The target was glutathione transferase lambda 2 from Mesangiospermae.

Target sequence: MQDPDKRQFAEELLSYTDSFNKGVITSFKADGMNDAGAAFDYIEMALSKFDDGPFFLGQFSLVDIAYAPFIERFQPFLLDVKKYDIKAGRPKLATWIEEMNKNEAYKQTSLDPEEYIATYKKRFLAQL

Starting binder sequence: MSKKQVKRVEALIELLKQVDDEELAKIMAKRGQSPEVKKMVEEVLKNLPEDKRKEFKELKKKRSFVIKIWLSFLL

In silico complex, binder last:
Amino acid sequence: MQDPDKRQFAEELLSYTDSFNKGVITSFKADGMNDAGAAFDYIEMALSKFDDGPFFLGQFSLVDIAYAPFIERFQPFLLDVKKYDIKAGRPKLATWIEEMNKNEAYKQTSLDPEEYIATYKKRFLAQL
Amino acid sequence: MSKKQVKRVEALIELLKQVDDEELAKIMAKRGQSPEVKKMVEEVLKNLPEDKRKEFKELKKKRSFVIKIWLSFLL
Repeated sequence: MQDPDKRQFAEELLSYTDSFNKGVITSFKADGMNDAGAAFDYIEMALSKFDDGPFFLGQFSLVDIAYAPFIERFQPFLLDVKKYDIKAGRPKLATWIEEMNKNEAYKQTSLDPEEYIATYKKRFLAQL
Repeated sequence: MSKKQVKRVEALIELLKQVDDEELAKIMAKRGQSPEVKKMVEEVLKNLPEDKRKEFKELKKKRSFVIKIWLSFLL
């Protein structure tokens, strides 16, 4: 990574991963999706930062690999249990998901959506 | 670790090999270190075939933060 602006932004995004995860989960357990929506809106804005490709830094980087597990598990769970489509109104996020799913190595890390839904229903129902 | 978990970690190794961001990885490296991460790494090393074990060790030296995220996800 030679571009200083991309490197600084990458560090910010990697540092945000814990807050992103906790913020979505905490907002989901609360009264509605408004605060989780803010977290996904931030991701949509972050994907707009650079013009040279569809990934967080334009080109595929460690940042995309870091965020992929969170997006992969949240997307099917929120759609199933909250009827909340994280891609709605977020065309950059929709494109990012599509581009990530073209990566064969990433696809080999994935579970079926039903497995994520079942796992997180058990986790969240047990906490309620 | 199940056979499915091992295959997913092998896929993670291949995914991480696609990027070259050693400078960023070094900046983030300390944030990926904890006793919990150490235990997860030891479990992975016990279960990987020898050639993948060697590759994982090299990636872990520089990519520990992202590996922490993924191991929490896969295990």

All structures and binding effects described here were predicted by computation rather than measured.

## Trial 1

The binder received D21W, E23K and L74Q. D21 had hydrogen-bonded to the backbone of target L62, E23 had formed a salt bridge with target R7, and L74 had grazed target T109. This variant was predicted to underperform the starting design. W21 spread over target M1, A10, L57, S61 and L62, while K23 and Q74 made no lasting contact. The added surface apparently did not repay the lost polar bonds.

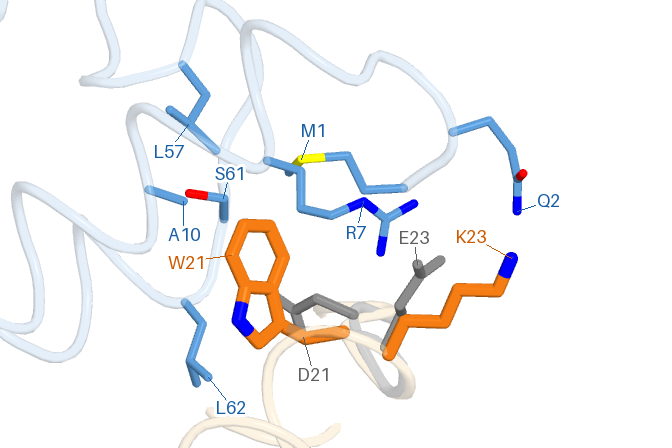
D21W and E23K near target R7, S61 and L62, with old side chains gray, new ones orange and target residues blue. Here and below, any dashes link polar atoms that lie close in one sampled model; the text goes by what most predictions agree on, which may be fewer bonds.

## Trial 2

A11K, L15V and F65Y altered binder residues lying against target Q108 and T109, the patch of F60, I65, A105 and Y106, and L14, respectively. Binding was expected to stay level with the starting design. K11 and Y65 hydrogen-bonded to target Q108 and T17, but V15 no longer reached target F60, so gains and losses may have cancelled.

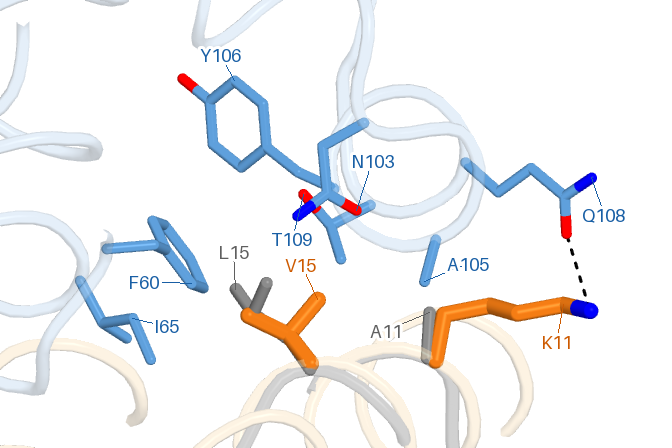
L15V and A11K beside target F60, I65, Y106 and Q108.

## Trial 3

D21E lengthened the binder's loop residue at target L62, and I69A shortened one resting on target T17 and F70. In the prediction, the pair severely impaired binding. E21 kept the backbone hydrogen bond, whereas A69 hardly reached target F70, making lost hydrophobic packing the likelier cause.

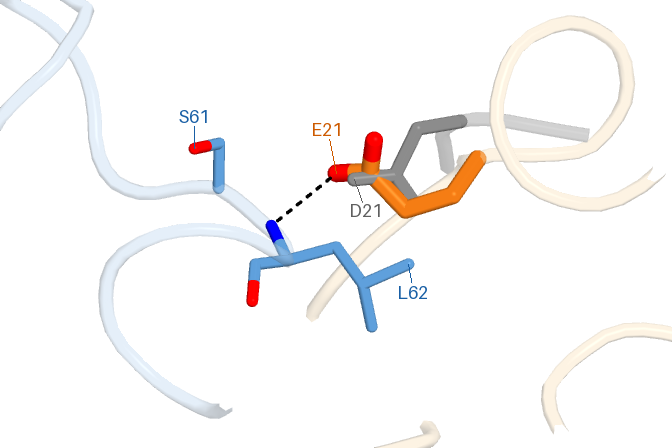
D21E beside target S61 and L62.

## Trial 4

E14W and Q18V changed the binder's first helix, where E14 had brushed target A105 and Q18 had hydrogen-bonded to target N103. The variant was predicted to fall far short of the starting design. The binder adopted a different pose, with W14 just reaching target T109 and V18 making no stable contact. Either the added bulk or the missing hydrogen bond could have caused the shift.

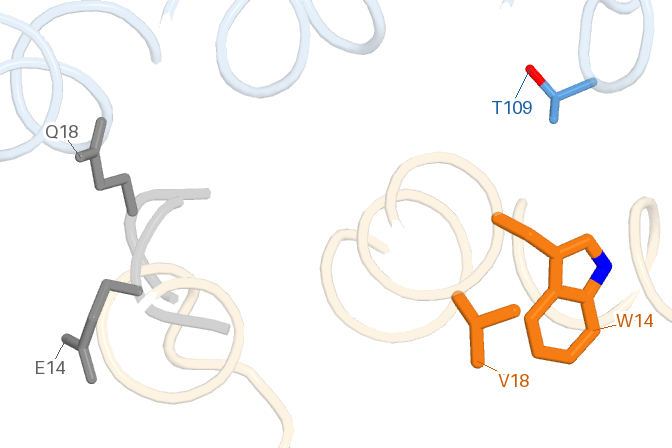
Q18V and E14W with target T109, the old binder laid onto the new pose.

## Trial 5

A11L was combined with W70S. Binder A11 had touched target Q108 and T109, while W70 had lain against target I65, P69, Y106 and T109 and hydrogen-bonded to the I65 backbone. Binding was expected to decrease sharply. L11 kept alanine's partners, but S70 only skimmed target I65. Serine probably could not replace a ring that both filled a hydrophobic site and donated a hydrogen bond.

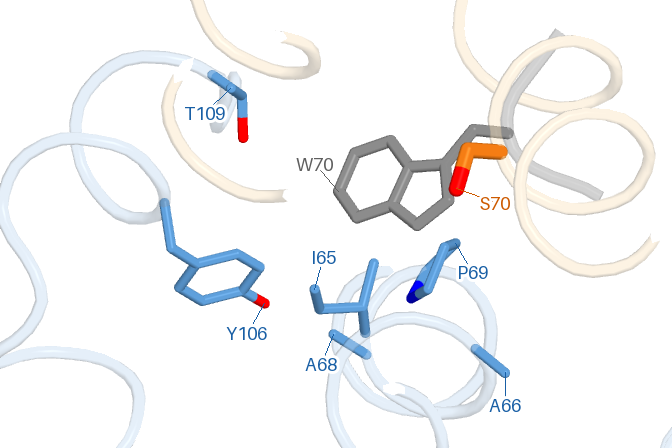
W70S among target I65, P69, Y106 and T109.

## Trial 6

K4R and D21E both conserved charge. Binder K4 had touched target L111 and paired with E115, while D21 had bonded to the target's L62 backbone. The mutations had no appreciable predicted effect on binding. R4 kept both interactions, and E21 stayed against target L62 without the hydrogen bond. This tolerance of D21E pointed to I69A as the main problem in trial 3.

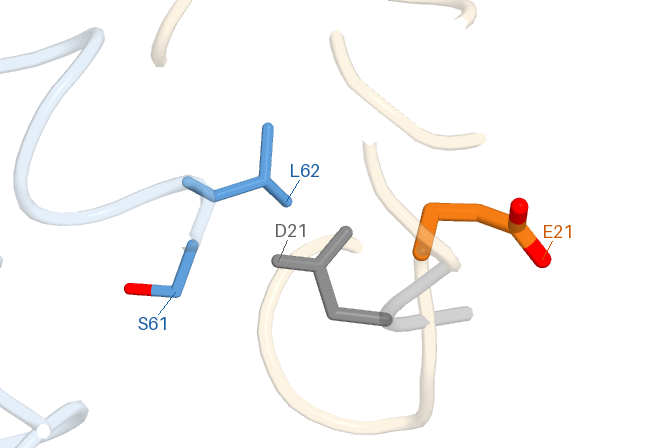
D21E next to target S61 and L62.

## Trial 7

A11Q and I27K put polar side chains where binder A11 had met target Q108 and T109, and I27 had met target E11. The binder bearing both was predicted to outperform the starting design and became the best design so far. Q11 touched target Q108, K27 formed a salt bridge with target E11, and binder Q18 gained contact with target F60. Charge pairing was a plausible contributor, though neither mutation was tested alone.

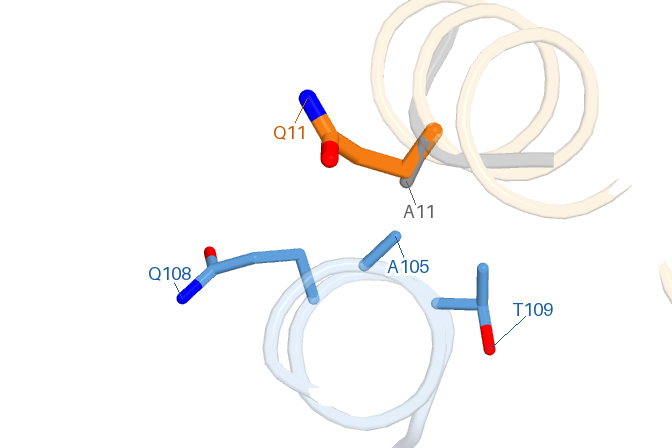
A11Q beside target A105, Q108 and T109.

## Trial 8

R31N and F73M came next. Binder R31 had hydrogen-bonded to target S15, and F73 had rested on target P69, F70 and R73. Binding was expected to decrease relative to the best design so far. M73 retained the phenylalanine's contacts, but the shorter N31 lost hold of the target, and binder R8 lost its hydrogen bond to the target's T109 backbone. These losses may explain the decline.

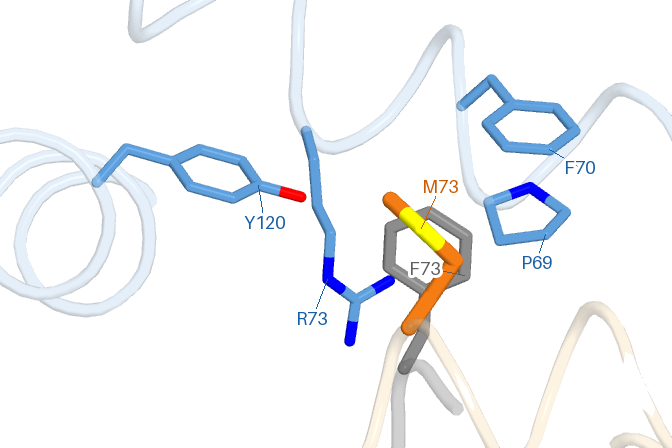
F73M among target P69, F70, R73 and Y120.

## Trial 9

R31E and F73D made the same binder positions acidic, replacing the partners of target S15 and of P69, F70 and R73. The pair greatly impaired predicted binding. D73 gained a salt bridge with target R73 and a hydrogen bond to Y120 but left P69 and F70, while E31 scarcely reached target S15. The new polar bonds seemingly could not offset the lost packing and hydrogen bonding.

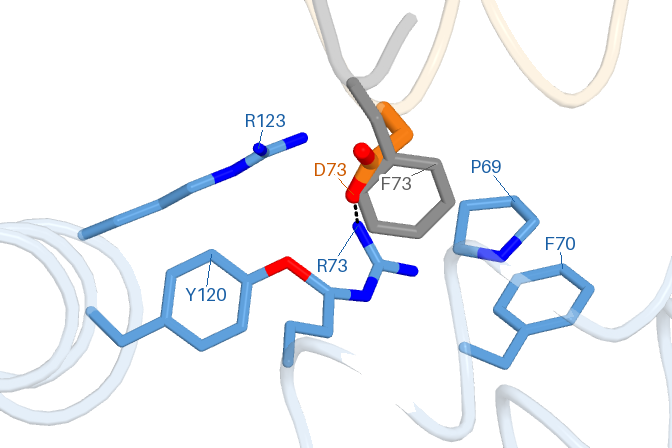
F73D among target P69, F70, R73, Y120 and R123.

## Trial 10

Q11G removed the binder side chain touching target Q108, and K38D reversed a charge with no persistent target contact. This variant was predicted to outperform the best design so far, and both mutations were carried forward. G11 made only glancing contact and D38 none, but binder K7 gained a backbone hydrogen bond with target Q108, and K4 settled against target L111. Glycine may have let the first helix sit closer, although an indirect effect of D38 was also possible.

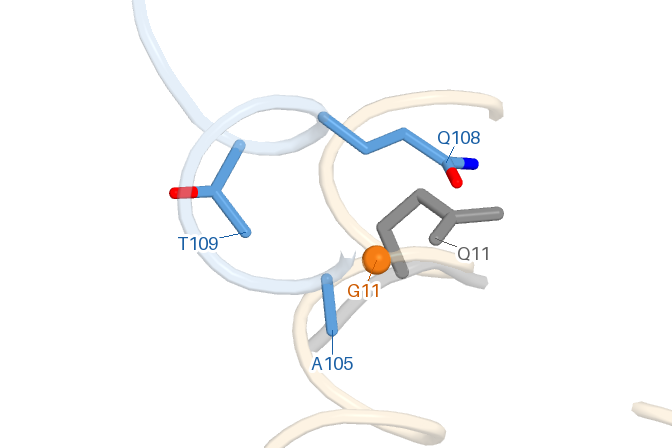
Q11G facing target A105, Q108 and T109.

## Trial 11

K4W and F73I replaced binder residues that had engaged target L111 and E115, and target P69 and R73, respectively. Binding was expected to stay level with the best design so far. W4 traded the salt bridge for contact with target Y116 and a hydrogen bond to the T109 backbone. I73 covered target P69, F70 and R73, suggesting that a nonaromatic hydrophobic residue could serve there.

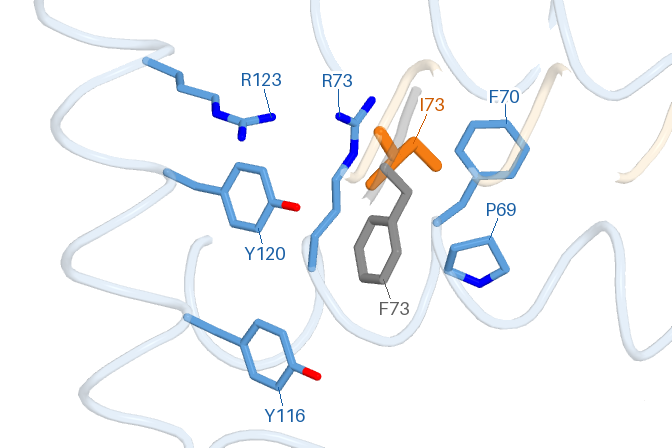
F73I among target P69, F70, R73 and R123.

## Trial 12

R8A and I69T shortened two binder side chains. R8 had touched target T109 and L111 and hydrogen-bonded to the T109 backbone, while I69 had spanned target T17 and F70. The computed effect was to impair binding. A8 kept only a simple contact with target T109, and T69 only with target F70, so either loss of reach could have been responsible.

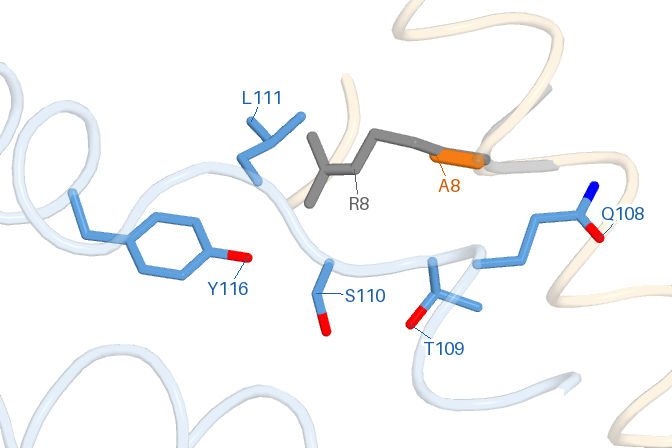
R8A near target T109, L111 and Y116.

## Trial 13

E23D and M28V altered the binder's second helix, where E23 by now only grazed target R7 and M28 lay against target L14. The variant was predicted to underperform the best design so far. Both new residues kept those partners, so the contacts did not explain the result, though aspartate and valine generally suit helices less well.

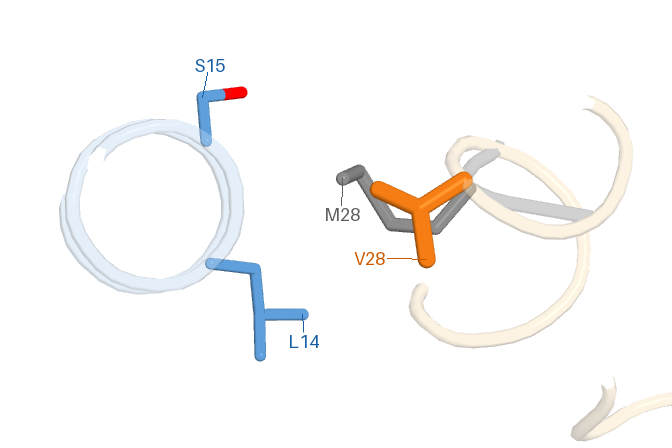
M28V beside target L14 and S15.

## Trial 14

L16M and I69H changed the binder residues lying against target I65 and against target T17 and F70. Binding was expected to decrease steeply. Both kept their partners, and H69 even added a hydrogen bond to target T17. The polar imidazole may nevertheless have been costly to bury beside target F70, though M16 could have contributed.

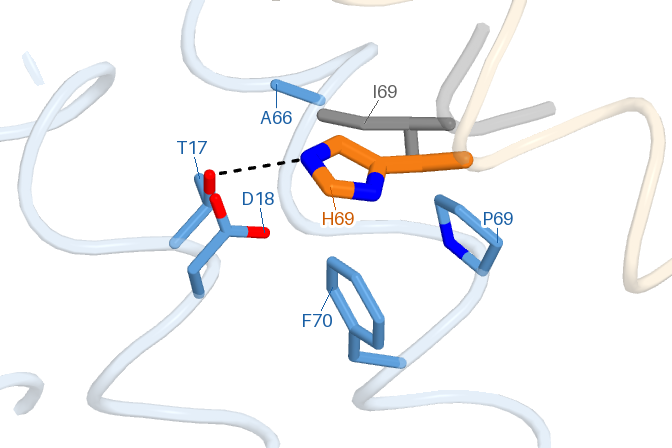
I69H among target T17, A66, P69 and F70.

## Trial 15

L12S, L15Y and M28Y were introduced together. Binder L12 had brushed target I65 and T109, L15 had occupied the target's F60, I65, A105 and Y106 patch, and M28 had touched target L14. Predicted binding was badly impaired. S12 hardly touched the target, while the tyrosines kept their partners and Y15 added target T109. Their bulk may have displaced neighbours, since binder R31, F65 and V66 lost interactions with target S15, L14 and A66.

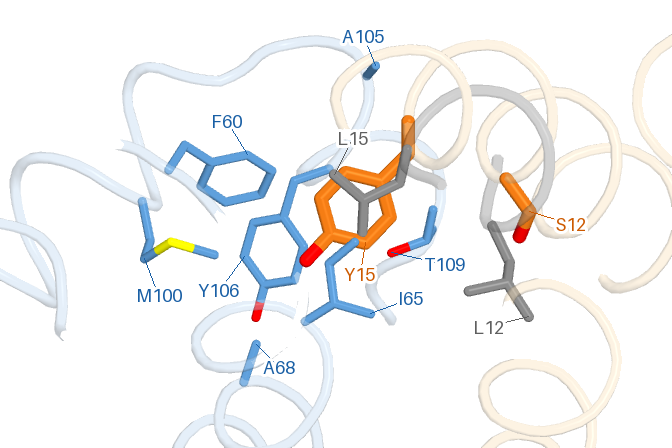
L15Y and L12S near target F60, I65, Y106 and T109.

## Trial 16

G11T and D21W enlarged binder G11, which had skimmed target A105, Q108 and T109, and D21, which had bonded to the target's L62 backbone. The variant was predicted to perform far worse than the best design so far. T11 met target Q108 and T109, but binder K7 lost its bond to Q108. W21 touched target L57 and S61 and left L62. As in trial 1, tryptophan seemed poorly suited to this loop position.

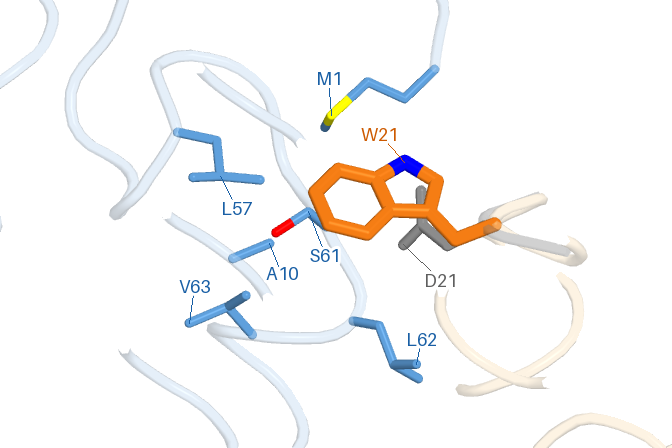
D21W near target L57, S61 and L62.

## Trial 17

K27I removed the binder's salt bridge to target E11, and S64P replaced a residue without regular target contact. Binding was expected to remain about level. P64 stayed clear, while I27 lay against target A10, E11 and L14. Hydrophobic contact apparently could substitute for the charge pair, which cautioned against crediting the gain in trial 7 to that bridge alone.

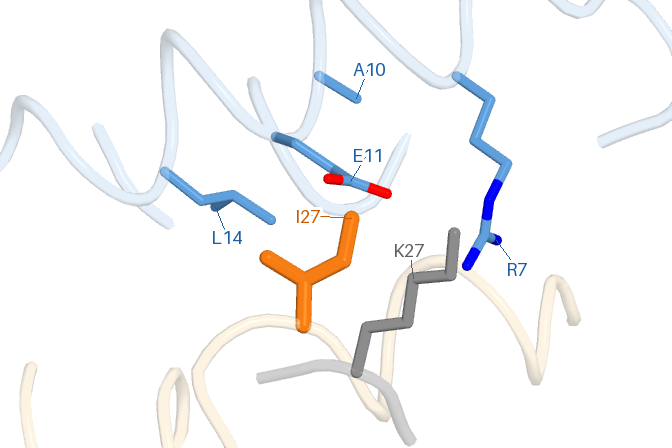
K27I beside target R7, A10, E11 and L14.

## Trial 18

L16I, A25G and R63Y were combined. Binder L16 had touched target I65, A25 had grazed target L62, and R63 had rested on that same leucine. The set improved predicted binding and gave a new best design so far. All three positions kept their partners, leaving the gain unexplained by contacts. Tyrosine's ring might have suited the target's nonpolar L62 better than arginine did.

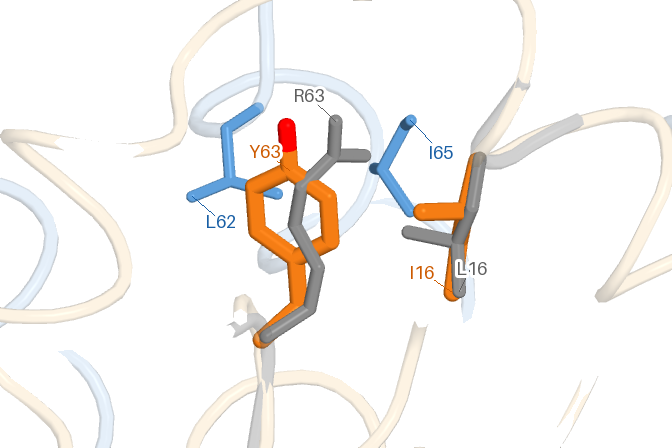
L16I and R63Y beside target L62 and I65.

## Trial 19

V66P and I69F altered the binder's last helix, where V66 had touched target L62, I65 and A66, and I69 target T17 and F70. The variant was predicted to perform like the best design so far and was not kept. P66 retained only target L62, while F69 kept its partners and added target A66, perhaps compensating for the proline.

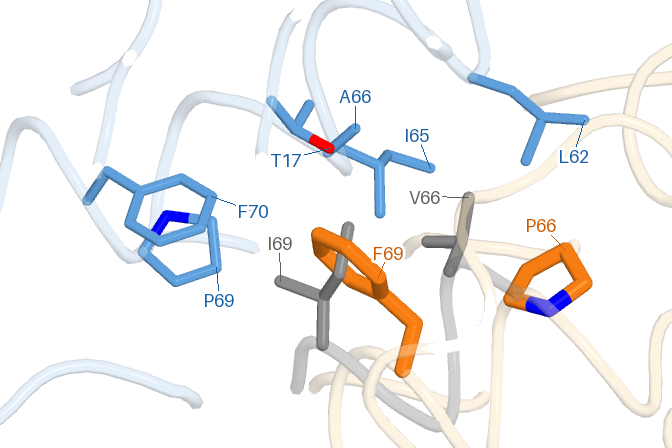
I69F and V66P among target T17, L62, A66 and F70.

## The final design

The best design came from trial 18 and carried A11G, L16I, A25G, I27K, K38D and R63Y. It was predicted to bind far better than the starting design, with a confidently modelled interface.

Final binder sequence: MSKKQVKRVEGLIELIKQVDDEELGKKMAKRGQSPEVDKMVEEVLKNLPEDKRKEFKELKKKYSFVIKIWLSFLL

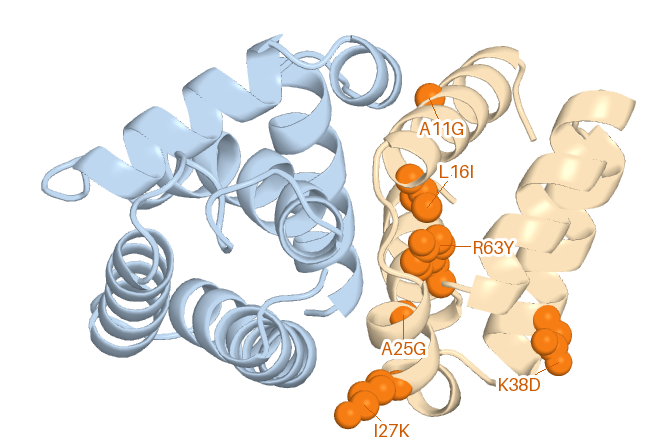
The final complex, with the target pale blue, the binder pale orange and side chains that differ from the start as orange spheres.

## What the target favors

The predictions favored a hydrophobic core, although mutations always came in groups and single-position preferences remain inferences. Binder W70 lay against target I65, P69 and Y106, L15 against target F60, I65 and A105, and I16 against target I65. Binder position 69 suited isoleucine or phenylalanine beside target F70, and position 73 a hydrophobic side chain over target P69. Binder L24, M28 and F65 covered target L14, while Y63 and V66 covered target L62.

Around this core, the predictions favored polar binder residues able to reach their partners: R8 to the target's T109 backbone, Q18 to target N103, an acidic residue at 21 beside target L62, and R31 to target S15. Glycine suited binder position 11, while positions 4 and 27 accepted either a positive charge or a hydrophobic side chain.

The changes to avoid, as predicted, were shrinking binder W70, putting small or polar residues at 69 or an acid at 73, replacing R31 with shorter side chains, and adding aromatic bulk at 15, 21 or 28. A new hydrogen bond or salt bridge did not appear to make up for lost hydrophobic fit in the core.